# Ranking nanobody variants against a DUF1491 family protein

The target was a DUF1491 family protein from Acetobacteraceae. Its site combined a largely hydrophobic stretch of beta strand with neighbouring strands, helices and loops that carried many charged side chains.

Target sequence: MTEARLKTGLWARALMRLVQGQGHGAMLLKKGDEDAGALLIVLTDRQNQLVVLRVAALGQGWERLPMDDASALDAYLERQKRYDPDLWILEFTVHDVAEPIETILPGRMA

Starting nanobody sequence: QVQLVESGGGLVQAGGSLRLSCAASGFTVRDNATAWFRRAPGKEREFVAAISGGDDLIFYTDSVKGRFTISRDHAKNTVSLQMNSLRPEDTAVYYCATRTSKSFRRYWGQGTRVTVSA

Modelled complex:
């Protein structure tokens, strides 16, 4: 039995529209495969804190990966892009990355 | 090297219009996301608008929807922000920003000042 789920391009755009509706910034940094690409989210705030959100194992929720600085983020994202050229990368500019915005973000299976 | 130079700021009366331009070098606006941010006197920098790399997916903060239009010109390698129906609360220094495909470090221009008088 196959459950219908959003194609990644539609999902990514819905996430960005949702975040913009909350008054946050949203930017598409890298377009991936429209149908089945994976998705990463970079969170930034006014204090230049950096967090990566990625889909947790089995598609249940979001996992946070704090980044020490821009160099660490660059290395991580370059590595992920090499593993998966179909990857989507979004950036959300929020007030404070400590506020768990991912609690309102639908996962692939939600 | 990556550089962003904003221009087009100035003094304008409420209800007026300005067009800001961001001249990019060291990367292409075709392939890289470009955003506008602004910082009003006494406030923190806030997101205004962005245009994606690769396609024309565009985002605006709610307070500027319907009044501001972001666009890009691949031949001139520029991103523009057309600002109509300006209000005094739009008064700010406007910054152009990007992350390139080769580095996710955000690059900023020096900013251009917009003053909207009542």
């Amino acid at each position: 039995m196959t459950e219908a789920r959003l194609k990644t391009g539609l999902w990514a755009r819905a996430l960005m529209r949702l975040v913009q509706g909350q008054g946050h910034g949203a930017m598409l940094l890298k377009k991936g495969d429209e149908d089945a690409g994976a998705l990463l989210i970079v969170l930034t705030d006014r204090q230049n804190q950096l967090v990566v959100l990625r889909v947790a194992a089995l598609g249940q929720g979001w996992e946070r990966l704090p980044m020490d600085d821009a160099s660490a983020l660059d290395a991580y994202l370059e590595r992920q892009k090499r593993y998966d050229p179909d990857l989507w990368i979004l950036e959300f500019t929020v007030h404070d990355v400590a506020e768990p915005i991912e609690t309102i973000l639908p996962g692939r299976m939600a | 090297q990556v550089q962003l130079v904003e221009s087009g700021g100035g003094l304008v009366q409420a209800g007026g219009s300005l067009r800001l331009s961001c001249a990019a070098s060291g990367f292409t606006v075709r392939d890289n996301a470009t955003a506008w941010f602004r910082r009003a006197p006494g406030k923190e920098r806030e997101f205004v608008a962005a245009i994606s790399g690769g396609d024309d997916l565009i985002f605006y903060t709610d307070s500027v929807k319907g009044r501001f239009t972001i666009s890009r010109d691949h031949a001139k390698n520029t991103v523009s922000l057309q600002m109509n129906s300006l209000r005094p609360e739009d008064t700010a220094v406007y910054y152009c920003a990007t992350r390139t495909s080769k580095s996710f470090r955000r690059y900023w221009g020096q900013g251009t000042r917009v003053t909207v008088s009542a």

On the target, the strand residues included M27, L28, L29 and K30, along with I89 and E91. Helices supplied R13, M16, R17 and Q20 in one stretch and D74, L77, E78 and K81 in another, while K31, E34 and R46 lay in loops. Numbering runs sequentially along each chain, so nanobody positions do not follow an antibody numbering scheme.

All structures and binding effects described here were computed, and none was measured. Each design carried one mutation and was compared with the reference, meaning the best design up to that point. The first reference was the starting nanobody, which could not be placed on the target with confidence.

## Side chains along CDR3 and CDR2

R99S, in the binder's CDR3, reduced predicted binding. It exchanged a long, positively charged side chain for a short hydroxyl, giving up both reach and charge. Neither this design nor the reference had a dependable pose, so no specific contact could explain the drop.

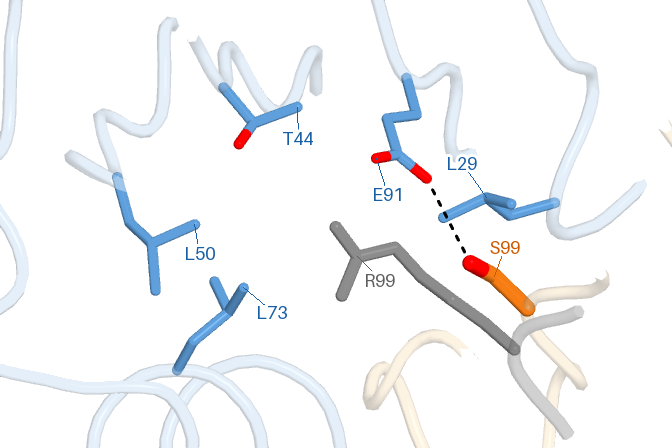
R99S with target L29, T44, L50, L73 and E91, showing the old side chain in gray, the new one in orange and target residues in blue. In every panel, a dashed line is a polar contact in that particular model; the text goes by what most predictions agree on, which may be fewer bonds.

R99Y ranked worse than the reference too. Tyrosine offered far more bulk than serine, but as a rigid, neutral ring. The pose remained uncertain, although the two results together suggested that size alone could not stand in for arginine.

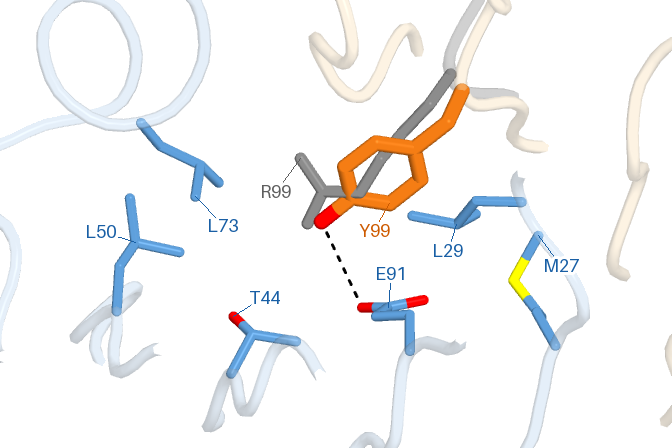
Binder mutation R99Y with target M27, L29, T44, L50, L73 and E91.

With S103I, further along CDR3, computed binding went down. Isoleucine is hydrophobic and branches close to the backbone, so it may have restricted a loop shape that serine allowed. There was no reliable complex against which to check that idea.

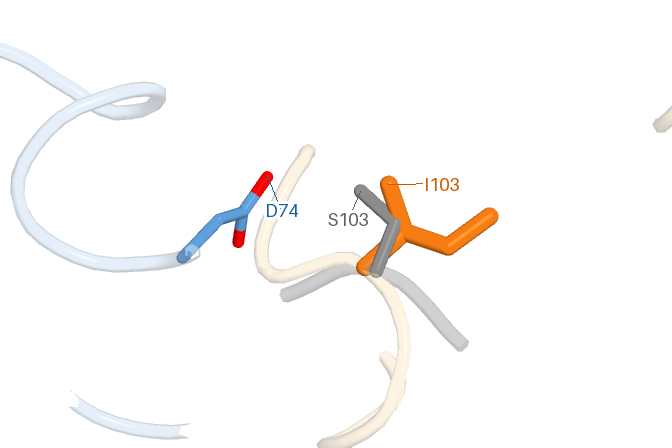
Binder mutation S103I with target D74.

R106L, near the end of CDR3, also lowered predicted binding. Leucine kept some hydrocarbon character but removed the charge and the side-chain hydrogen bond donors. Those polar features may have mattered, though the unsettled pose identified no partner for them.

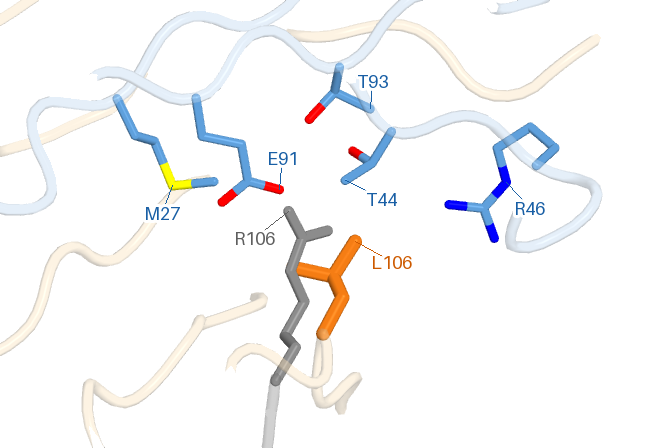
Binder mutation R106L with target M27, T44, R46, E91 and T93.

In CDR2, F59Y ranked below the reference. The only addition was a hydroxyl at the tip of the ring, which can be costly if buried without a hydrogen bond partner. That stayed a possibility only, as the binder's placement was still unresolved.

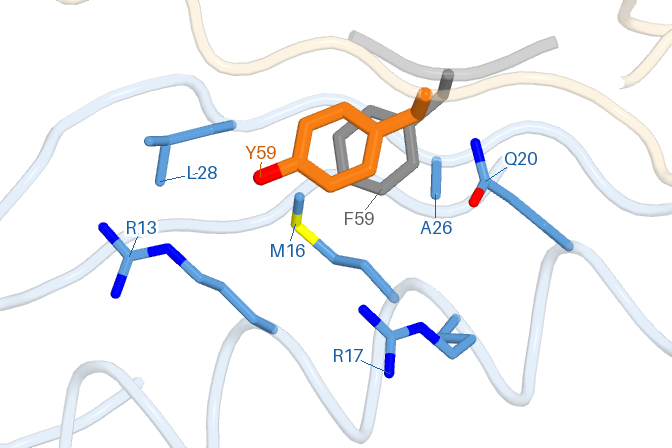
Binder mutation F59Y with target R13, M16, R17, Q20, A26 and L28.

Predicted binding fell with F104N in CDR3. A small polar amide replaced a large aromatic ring, plausibly removing useful hydrophobic surface. No trustworthy contacts were available on either side of the change.

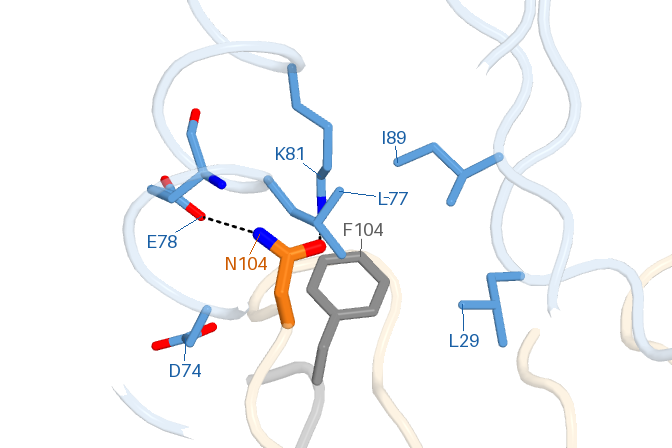
Binder mutation F104N with target L29, D74, L77, E78, K81 and I89.

R99K ranked worse as well, and its pose was again doubtful. Lysine preserved the positive charge, so charge alone was apparently insufficient. Arginine's flat guanidinium group, which reaches further and can donate paired hydrogen bonds, may have been the feature that serine, tyrosine and lysine all lacked.

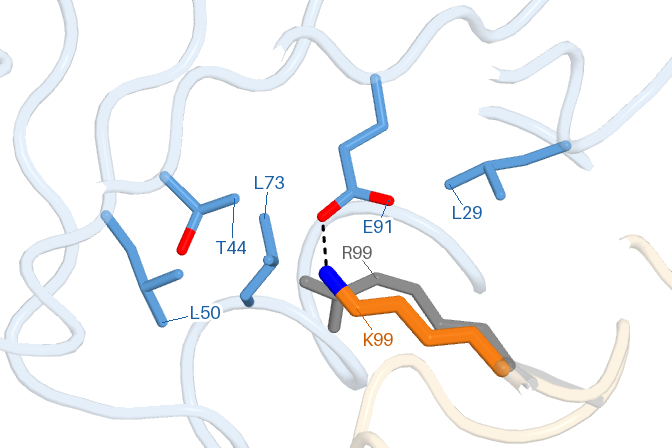
Binder mutation R99K with target L29, T44, L50, L73 and E91.

R106A brought computed binding down. Trimming this CDR3 side chain to a methyl group left the placement uncertain. Read alongside R106L, it hinted that the problem was the loss of arginine more than the shape of its replacement.

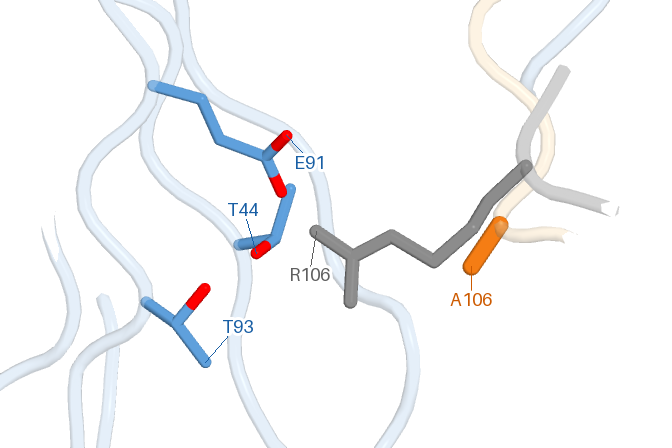
Binder mutation R106A with target T44, E91 and T93.

The CDR2 mutation L57N reduced predicted binding. Asparagine is close to leucine in size but much more polar, so the position may have needed a nonpolar side chain. Neither model was firm enough to show what it touched.

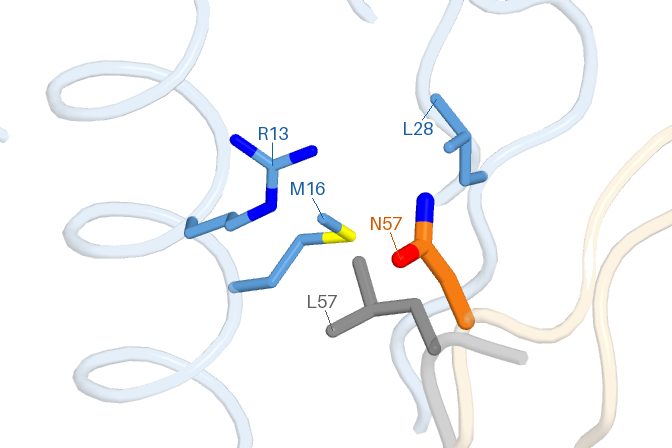
Binder mutation L57N with target R13, M16 and L28.

F104I ranked worse than the reference. Unlike asparagine, isoleucine kept the position hydrophobic, which suggested that the size or flat face of phenylalanine also counted. This inference rested on chemistry, since the pose was unreliable.

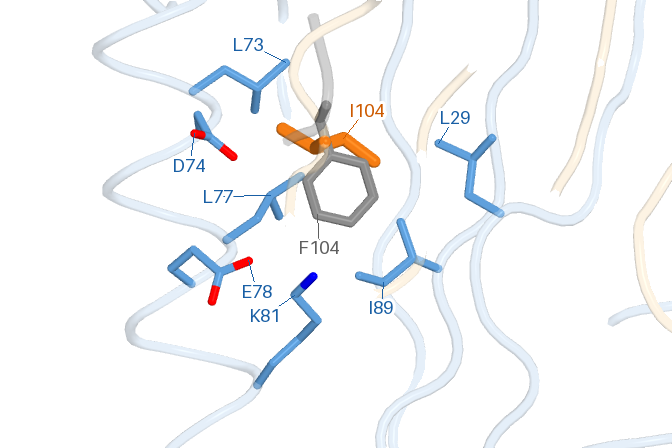
Binder mutation F104I with target L29, L73, D74, L77, E78, K81 and I89.

Computed binding also went down with R99E. The charge reversal produced no credible placement, and the outcome fitted a preference for arginine itself. None of the mutations so far was carried forward, and the starting nanobody remained the reference.

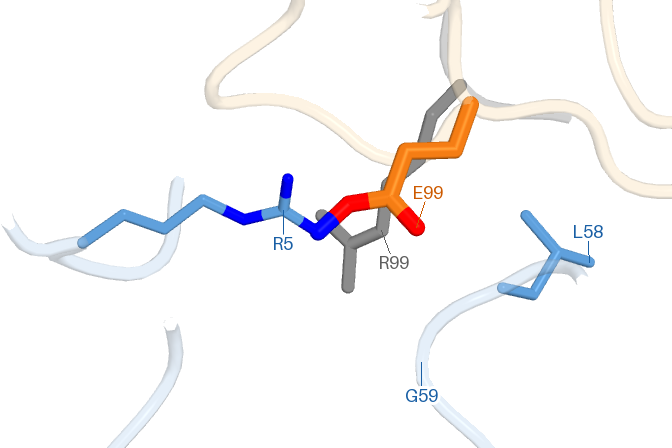
Binder mutation R99E, with the old binder overlaid on the new pose and target R5, L58 and G59 drawn.

## Charged positions 55 and 102

D55E, in CDR2, improved predicted binding and became the reference. Whereas the aspartate version had no dependable pose, this design did, with binder E55 forming salt bridges to target R13 and K31. Glutamate carries the same charge on a chain one methylene longer, and that reach probably helped it meet both basic residues. E55 also sat near target E34, a potentially repulsive pairing that did not prevent the gain.

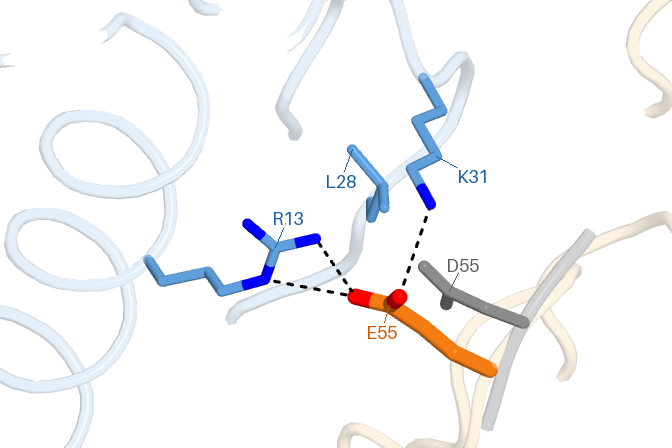
Binder mutation D55E with target R13, L28 and K31.

K102R, in CDR3, left predicted binding essentially unchanged. Lysine had only grazed target E78 and K81, and arginine did the same, consistent with a peripheral position. Elsewhere, binder R105 gained a backbone hydrogen bond to target D74, and binder E55 was no longer close to target E34. These shifts brought no clear advantage, so K102 was retained.

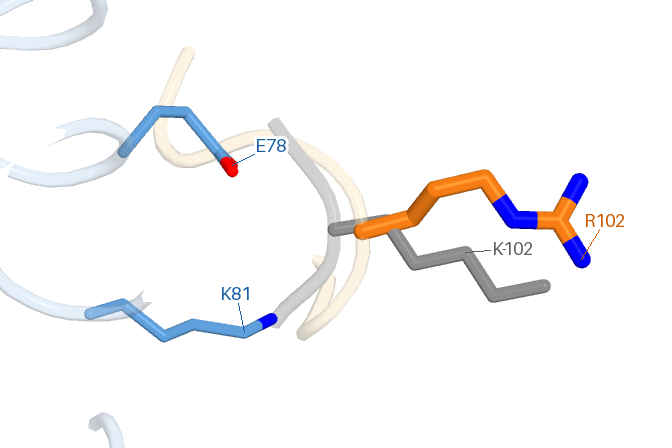
Binder mutation K102R with target E78 and K81.

## Contacts with target M27 and E91

A50F, in CDR2, sharply reduced predicted binding. In the reference, the alanine methyl rested against target M27, but with phenylalanine the binder could no longer be placed confidently. The likeliest reading was that the methionine already filled the available space and left no room for a ring.

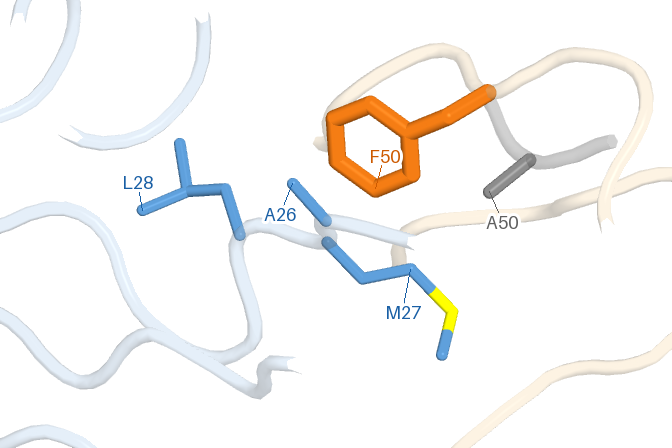
Binder mutation A50F with target A26, M27 and L28.

R106N ranked far worse than the reference. Binder R106 had formed a salt bridge with target E91, and the asparagine design lost its well-defined pose altogether. A short, neutral amide could not reproduce that ion pair, and neither could leucine or alanine, which offered one plausible explanation for all three results. The reference still carried D55E alone.

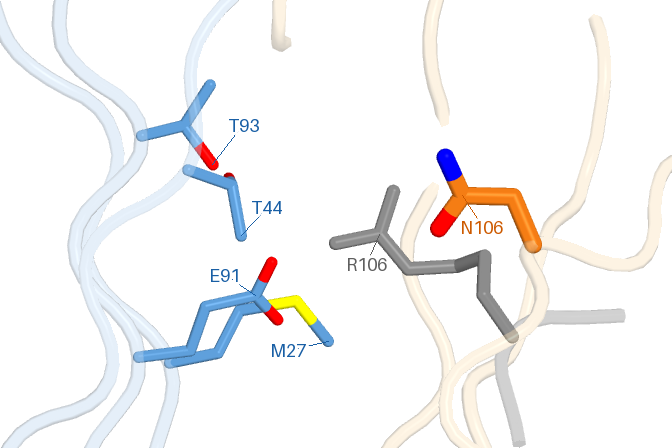
Binder mutation R106N with target M27, T44, E91 and T93.

## Along the target strand from L28 to K30

With S52G in CDR2, computed binding went up substantially, and the mutation joined D55E in the reference. Serine had pressed against target L28, while glycine hardly reached it. However, the neighbouring binder residue G53 gained a backbone-to-backbone hydrogen bond with L28. Binder A33 in CDR1 also came to rest on target L29, and framework E44 formed a salt bridge with target R46.

Some packing was lost, namely binder L57 against target R13 and binder F104 against target D74. Removing the serine side chain, or freeing the backbone, may have let CDR2 settle against the strand in a way that outweighed those losses.

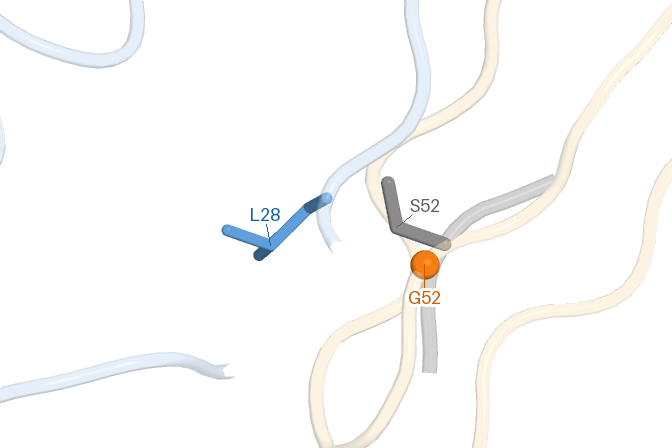
Binder mutation S52G with target L28.

S101L, in CDR3, ranked far better than that reference and was kept. Serine had made a backbone hydrogen bond to target K81, and leucine preserved it while adding packing against target K30. Lysine has a long hydrocarbon stem beneath its charged tip, so leucine probably gained a nonpolar contact there without sacrificing the polar one.

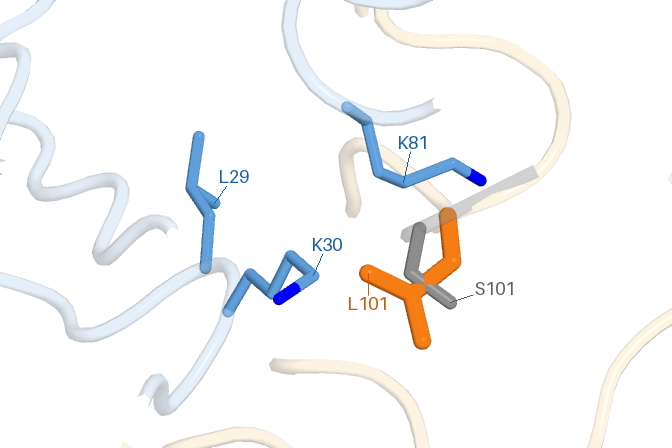
Binder mutation S101L with target L29, K30 and K81.

## The interface as a whole

The best design combined S52G, D55E and S101L. It ranked far above the starting nanobody and had a confidently predicted interface.

Final nanobody sequence: QVQLVESGGGLVQAGGSLRLSCAASGFTVRDNATAWFRRAPGKEREFVAAIGGGEDLIFYTDSVKGRFTISRDHAKNTVSLQMNSLRPEDTAVYYCATRTLKSFRRYWGQGTRVTVSA

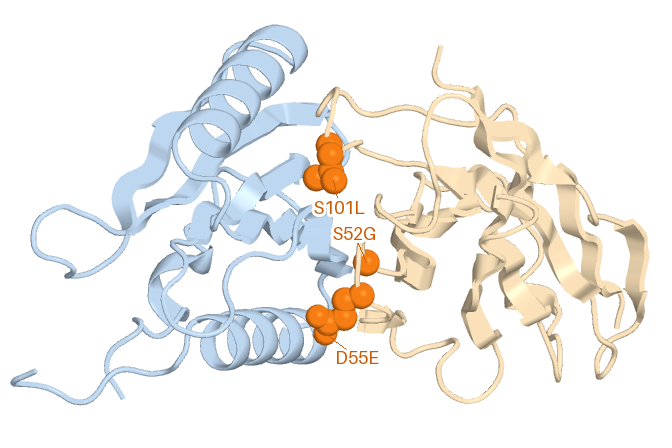
The whole final complex, with the target in pale blue, the binder in pale orange and side chains that differ from the start as orange spheres.

This model suggested reasons for several earlier results. Binder R99 lay against target L29 and formed a salt bridge with E91, a combination that arginine's length and head group may have served better than any replacement tried. Binder F104 packed against target L77 and I89, and binder L57 against target M16 and L28, consistent with the cost of asparagine at either position. Binder F59 nestled among target M16, R17, Q20 and A26, where an extra hydroxyl may have fitted poorly. The contacts did not explain S103I.

In and around CDR2, the predictions favored a close approach to the target strand: alanine at binder position 50 against M27, and glycine at 52 beside the backbone hydrogen bond from G53 to L28. They also favored glutamate at 55 to reach target R13 and K31, with leucine at 57 and phenylalanine at 59 covering target M16.

In CDR3, they favored arginines at 99 and 106 paired with target E91, leucine at 101 against target K30, and an aromatic ring at 104, while position 102 accepted lysine or arginine. The changes to avoid, on these predictions, were bulk at 50, isoleucine at 103, added polarity at 57 or 59, loss of the ring at 104, and replacement of either arginine facing E91, even by lysine in the case of position 99.